Reshaping a nanobody against PasA

The nanobody in this study covers a patch of helices and neighbouring loops on PasA, a protein from Haliea. The surface mixes small alanines and oily leucines with glutamines and acidic side chains.

The target sequence, which may be one domain of the protein: MSSLRGQANHALYLGRILLQSWEQAQGAESLPAHLLAQAFGPAVRQHLLRAYGWFLLDLQKPAQLPAEPPACVAALPPTAPGKAQPAELTEFAQLEADGWLAPLLQEPGTETPRRSEGSLAATASGLPDRTELQSIADRLDAAFSRMGDLLDEC

The starting nanobody: QVQLVESGGGLVQAGGSLRLSCAASGYSISTYTMGWYRQAPGKERELVAGITAGVGITYYADSVKGRFTISRDNAKNTVYLQMNSLKPEDTAVYYCAARDESKSFRRYWGQGTQVTVSS

The predicted pose of the binder on its target:
Amino acid sequence: MSSLRGQANHALYLGRILLQSWEQAQGAESLPAHLLAQAFGPAVRQHLLRAYGWFLLDLQKPAQLPAEPPACVAALPPTAPGKAQPAELTEFAQLEADGWLAPLLQEPGTETPRRSEGSLAATASGLPDRTELQSIADRLDAAFSRMGDLLDEC
Amino acid sequence: QVQLVESGGGLVQAGGSLRLSCAASGYSISTYTMGWYRQAPGKERELVAGITAGVGITYYADSVKGRFTISRDNAKNTVYLQMNSLKPEDTAVYYCAARDESKSFRRYWGQGTQVTVSS
Repeated sequence: MSSLRGQANHALYLGRILLQSWEQAQGAESLPAHLLAQAFGPAVRQHLLRAYGWFLLDLQKPAQLPAEPPACVAALPPTAPGKAQPAELTEFAQLEADGWLAPLLQEPGTETPRRSEGSLAATASGLPDRTELQSIADRLDAAFSRMGDLLDEC
Repeated sequence: QVQLVESGGGLVQAGGSLRLSCAASGYSISTYTMGWYRQAPGKERELVAGITAGVGITYYADSVKGRFTISRDNAKNTVYLQMNSLKPEDTAVYYCAARDESKSFRRYWGQGTQVTVSS
């Protein structure tokens, strides 16, 4: 199918490698959970965002590919003239705003001090934990598989 | 700095219509994903409608699909929510939101406008 789908799956795989290493480090119980989240979380998030971006490009199949994958639906290049936007983009735009993709699109870093990670959750300063990022990775994998089947049939 | 000011709220009978406006200042809304959210007393804020920058994809919560329409006027730097066939369950404070399309994904919120739908 296209190098776009291959790149999406590869980025997802890189994220899963880190999630597995993070789980192993948690099981060892030699480091505090918040340090593991700081060490692994941003890298996993970045791989998942890149996987998602390549996947969006594969859905859209734009006439010109951007140098880097978009981080969200809004960042997609223009649709080719005369070509309708895939209906699936509406689904993902909504998931970004109010669904399981929203945690990937949280503000990068926090400018609010974290005195205690529990007490700062109400300020939207919490980073996704391993379980949340694992869930997002699993949902991306399912979406890639479902949309890959649809795109092959077209 | 992005500032968002909602207007157009009020009291309306069930079946009626209202048009909400969200005037933005400080930046051009053409580069932001704009949305409307609402919060009823004792409930969590929920998405109502959104429109992406760039490709301009609109999306709606199931509860308002077919009744509400989001639109944007870049020349006036304003986003609208046309609300038709209003129901008492649409009663809430409606908030305009803008999401930065850069890597920050920072969200900016207005102060809200009250919509009350009487039966």

Every structure and binding effect here is a computer model's plausible guess, and none is measured. Residues are numbered sequentially along each chain, not by an antibody scheme. At each step, a script mutates the best design so far, called the working design.

At the start, the binder's CDR2 loop sets Thr52 against target Ala74, Ile57 against Gln85, Leu89 and Thr90, and Tyr59 against Ala93, Gln94 and Ala97. Framework Leu47 lies on target Gln94, Ala97 and Asp98. In CDR3, Arg99 forms a salt bridge with target Glu96, and Phe105 rests on target Ala71, Cys72 and Leu105.

Q: What do T52V and Y59D do together in CDR2?

A: Predicted binding is greatly reduced, and both are dropped. The nanobody no longer settles into a reliable position, so its new contacts are unknown. Replacing a ring that covers target Ala93 and Ala97 with a short, charged group is plausibly costly, though T52V may share the blame.

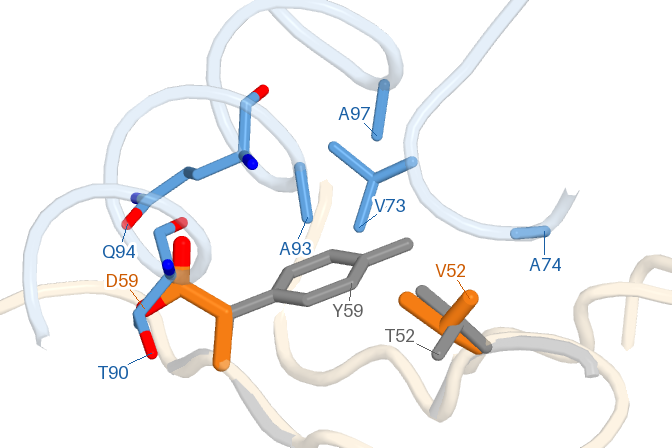
Y59D and T52V laid onto the earlier pose near target Ala74, Ala93 and Ala97, with old side chains gray, new ones orange and target residues blue. Each close-up shows one of several predicted models, with close polar atoms joined by dashes; the text goes by what most predictions agree on, which may be fewer bonds.

Q: How about V55N in CDR2 with R99H in CDR3?

A: The modelled interaction gets much weaker, with no trustworthy placement, so the starting design stays. Binder Val55 only grazes target Pro77 and Gln85, which makes Arg99 the likelier loss. Histidine is shorter and mostly neutral, a poor salt bridge partner for target Glu96.

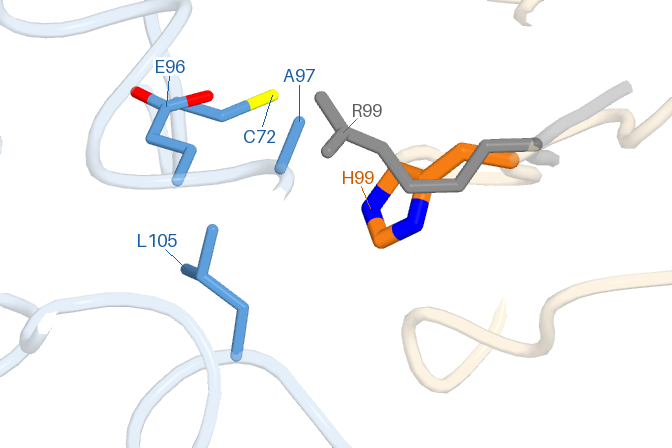
R99H with target Cys72, Glu96, Ala97 and Leu105.

Q: What follows from Y59F in CDR2 and R106K in CDR3?

A: Predicted binding is improved, and both enter the working design. Phe59 covers target Ala93, Gln94 and Ala97 just as tyrosine does, so the hydroxyl seems dispensable. Neither arginine nor lysine at binder position 106 keeps a lasting contact, and the contacts leave the gain unexplained.

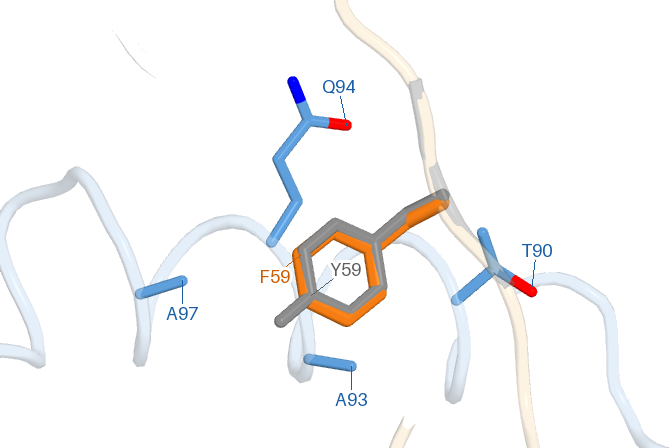
Y59F with target Thr90, Ala93, Gln94 and Ala97.

Q: How does CDR3 take E101V and F105Y?

A: The pair is expected to hurt binding and is discarded. Val101 adds target Cys72 to the existing Ala74 contact, and Tyr105 keeps the ring on target Ala71 and Leu105. However, binder Arg99 loses its salt bridge to target Glu96, which may outweigh the extra packing.

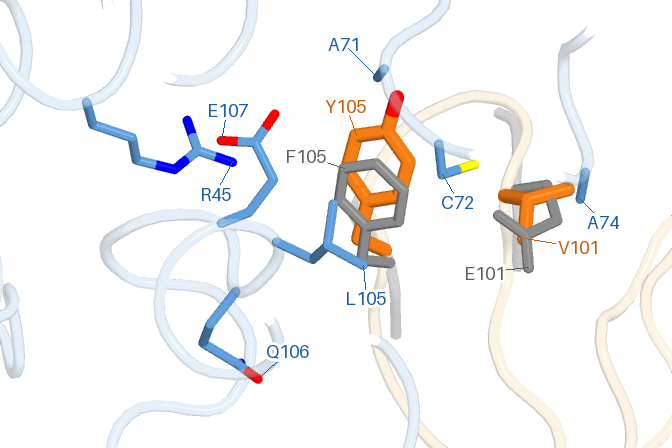
F105Y and E101V with target Ala71, Cys72, Ala74 and Leu105.

Q: What about S104Y with F105Q, in the same loop?

A: This variant is predicted to bind more weakly and is set aside. Where serine only brushes target Glu107, Tyr104 leans on target Arg45, Glu107 and Pro108. The backbone of Gln105 hydrogen bonds to that of target Leu105 and Glu107. Yet the pose shifts, the contact with target Ala71 goes, and binder Ile57 leaves target Gln85. New contacts need not repay those they displace.

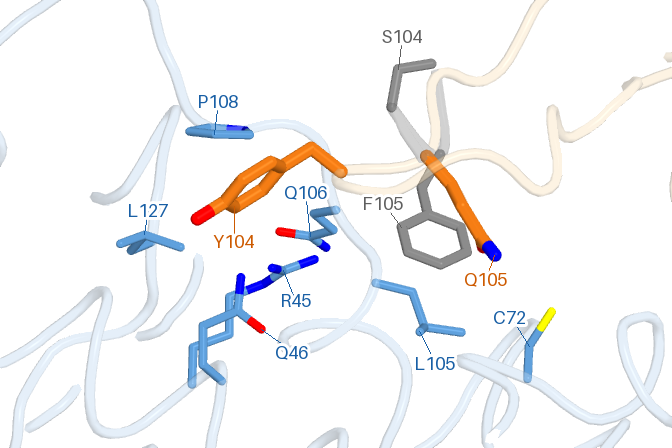
F105Q and S104Y with target Arg45, Leu105 and Pro108.

Q: What does F105L do alone?

A: Predicted binding falls steeply, and the binder finds no dependable pose. Leucine is hydrophobic too, so the patch around target Ala71 and Leu105 seems to need the size or flat face of a ring. Binder Phe105 stays.

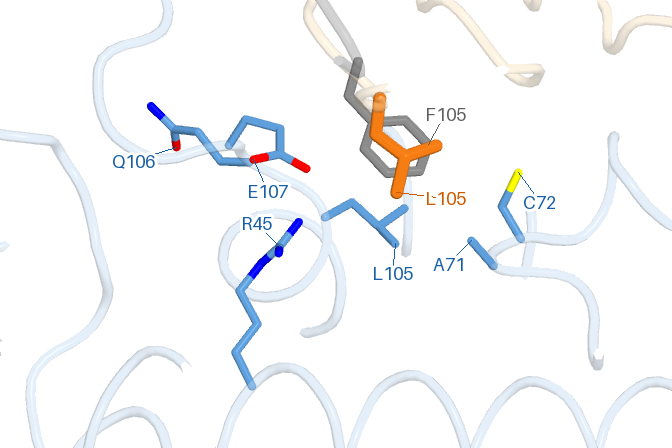
F105L with target Ala71, Cys72 and Leu105.

Q: What happens with A53T in CDR2 and R99Y in CDR3?

A: The modelled interaction gets weaker, and neither is kept. Arg99 holds target Glu96 by both charge and a hydrogen bond to its backbone. Tyr99 instead packs and hydrogen bonds with target Tyr13 in a different pose, while Thr53 gives up alanine's faint touch on target Ala74. The arginine may help fix where the nanobody sits.

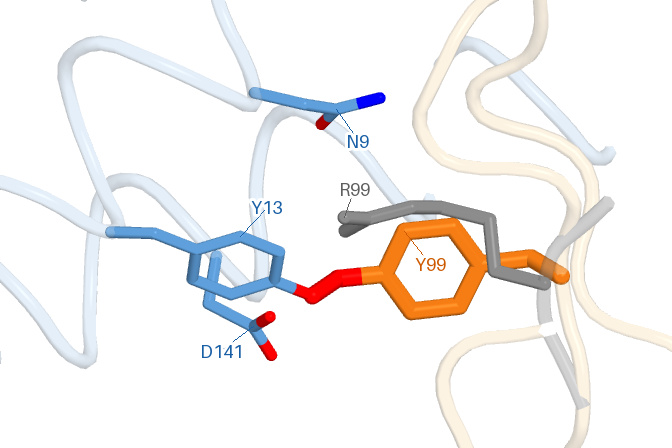
R99Y, with the old binder laid onto the new pose, near target Asn9, Tyr13 and Asp141.

Q: How does S104E fare in CDR3?

A: Predicted binding is reduced, so serine remains. Glu104 reaches target Pro108, but binder Ile57 loses target Gln85, as it does in the variant with Tyr104. A larger side chain here may nudge the binder, and an acid near target Glu107 could add repulsion.

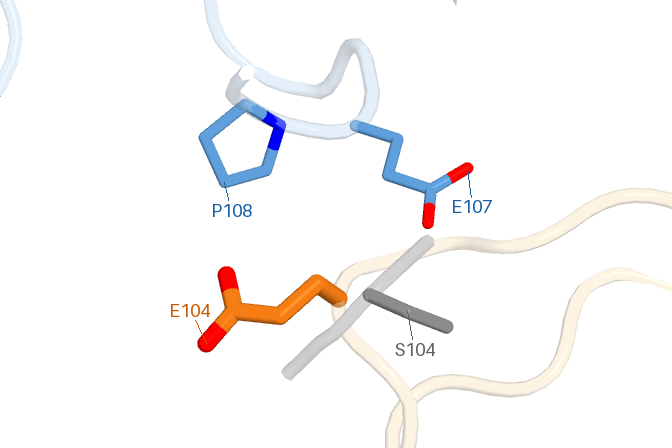
S104E with target Glu107 and Pro108.

Q: What does F105R do at the next position?

A: It is expected to hurt binding, so the working design keeps phenylalanine. Arg105 still lies against target Leu105 and adds a hydrogen bond to its backbone, but it misses target Ala71, and binder Leu47 comes away from target Ala97. A flexible, charged side chain probably covers this nonpolar patch less well than the ring does.

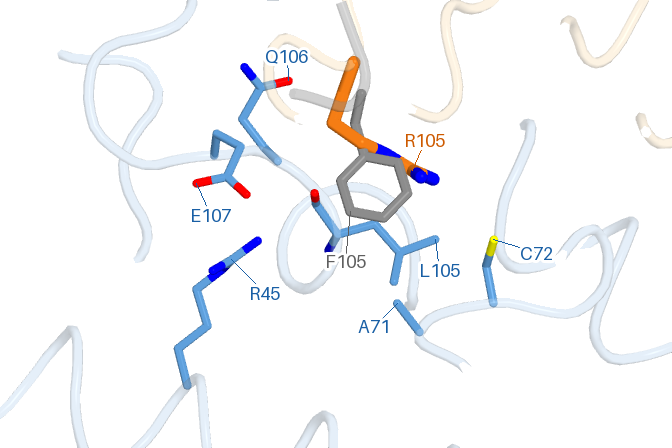
F105R with target Ala71, Cys72 and Leu105.

Q: And E101D, a few residues away?

A: The design is predicted to bind more tightly, and Asp101 is carried forward. It keeps the charge on a shorter side chain and meets target Cys72 as well as Ala74. Binder Arg107 also gains a hydrogen bond to the backbone of target Ala97. Val101 reaches Cys72 too, so the benefit may lie more in how the loop settles.

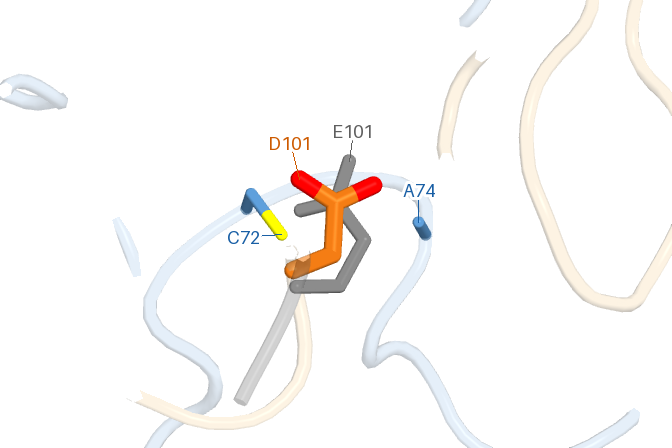
E101D with target Cys72 and Ala74.

Q: What comes of A53G and I57V in CDR2?

A: Predicted binding is essentially unchanged, and the working design stands. Gly53 skims target Ala74 as alanine does. Val57 keeps target Leu89 and Thr90, and both it and binder Thr52 pick up target Val73, perhaps making up for the trimmed side chains.

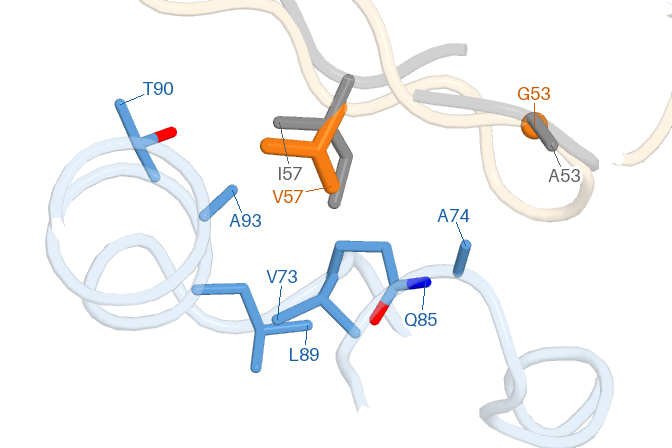
I57V and A53G with target Val73, Ala74, Leu89 and Thr90.

Q: What is the effect of V55Q in CDR2 with S104G in CDR3?

A: The modelled interaction gets stronger, and both join the working design. Valine hardly reaches target Gln85, whereas the longer, polar Gln55 hydrogen bonds to the backbone of target Pro77, in a loop. Gly104, like serine, only skirts target Glu107. The new bond is an appealing explanation, but this step cannot separate the mutations.

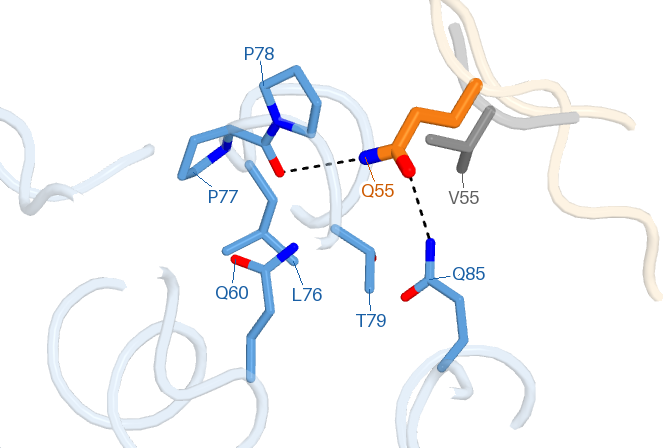
V55Q with target Leu76, Pro77, Pro78 and Gln85.

Q: How does CDR2 respond to F59I?

A: It is expected to hurt binding badly and is rejected. Ile59 retains target Ala93 and Gln94 but misses Ala97. In the binder's framework, Tyr37 loses its hold on target Ala97 and Asp98, and Leu47 its backbone hydrogen bond to Asp98. The ring probably helps seat that neighbouring region.

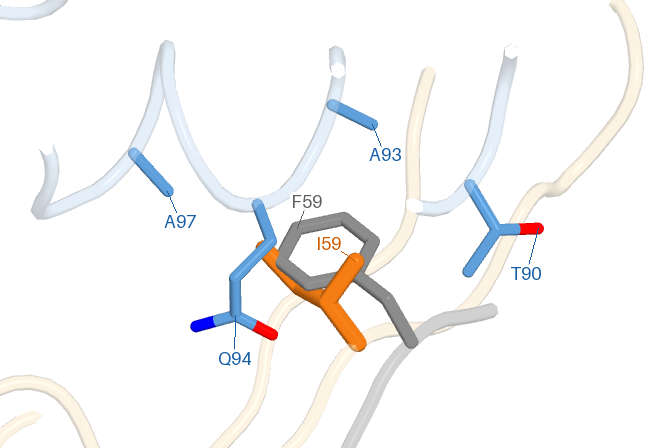
F59I with target Ala93, Gln94 and Ala97.

Q: Where do F105N and R107K in CDR3 lead?

A: Predicted binding is sharply reduced, and neither is adopted. Asn105 touches target Leu105 and hydrogen bonds to its backbone, but abandons Ala71 and Cys72. Binder Arg107 makes only glancing contacts by this stage, as does Lys107. Binder Tyr37 and Asp101 also lose their packing on target Asp98 and Ala74, respectively. Given the other steps, the missing ring is the main suspect.

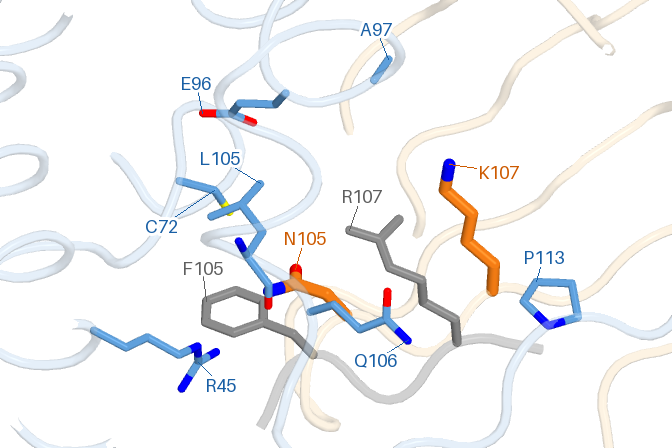
F105N and R107K with target Cys72, Glu96, Ala97 and Leu105.

Q: What does T58R do in CDR2?

A: Predicted binding stays about level, and threonine is retained. Either side chain makes only passing contact with target Thr90, so the added charge apparently has little to act on.

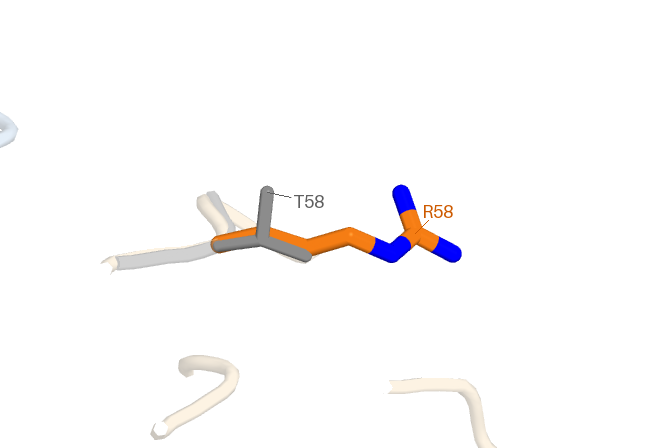
T58R, with no target residue close enough to be drawn.

The best design overall carries V55Q, Y59F, E101D, S104G and R106K. It is predicted to bind far more tightly than the start, with a confidently modelled interface.

Its sequence: QVQLVESGGGLVQAGGSLRLSCAASGYSISTYTMGWYRQAPGKERELVAGITAGQGITFYADSVKGRFTISRDNAKNTVYLQMNSLKPEDTAVYYCAARDDSKGFKRYWGQGTQVTVSS

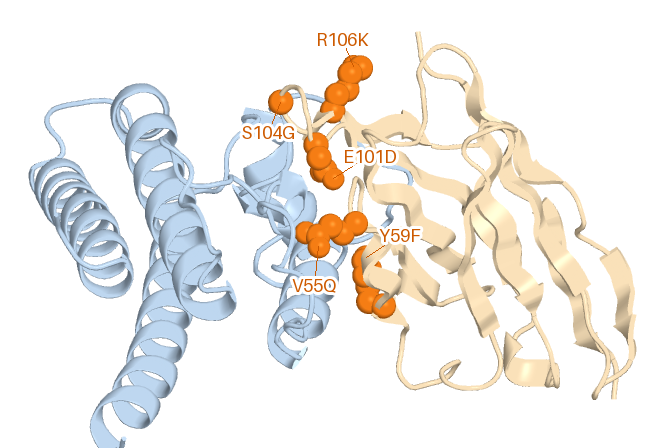
The final complex, with the target pale blue, the binder pale orange and side chains that differ from the start as orange spheres.

So what does PasA want from a binder? The predictions favor aromatic rings at binder positions 59 and 105: phenylalanine across target Ala93, Gln94 and Ala97, and another against target Ala71, Cys72 and Leu105. They also favor Arg99 opposite target Glu96 and the short Asp101 beside target Cys72 and Ala74. Gln55 reaching the target backbone and a tiny Gly104 are favored as a pair. Binder Tyr37, Leu47, Thr52 and Ile57 supply the surrounding packing, with valine tolerated at 57.

The same predictions argue against trading either ring for an aliphatic, polar or charged side chain, enlarging binder position 104, or giving up the salt bridge, even when the change brings new contacts.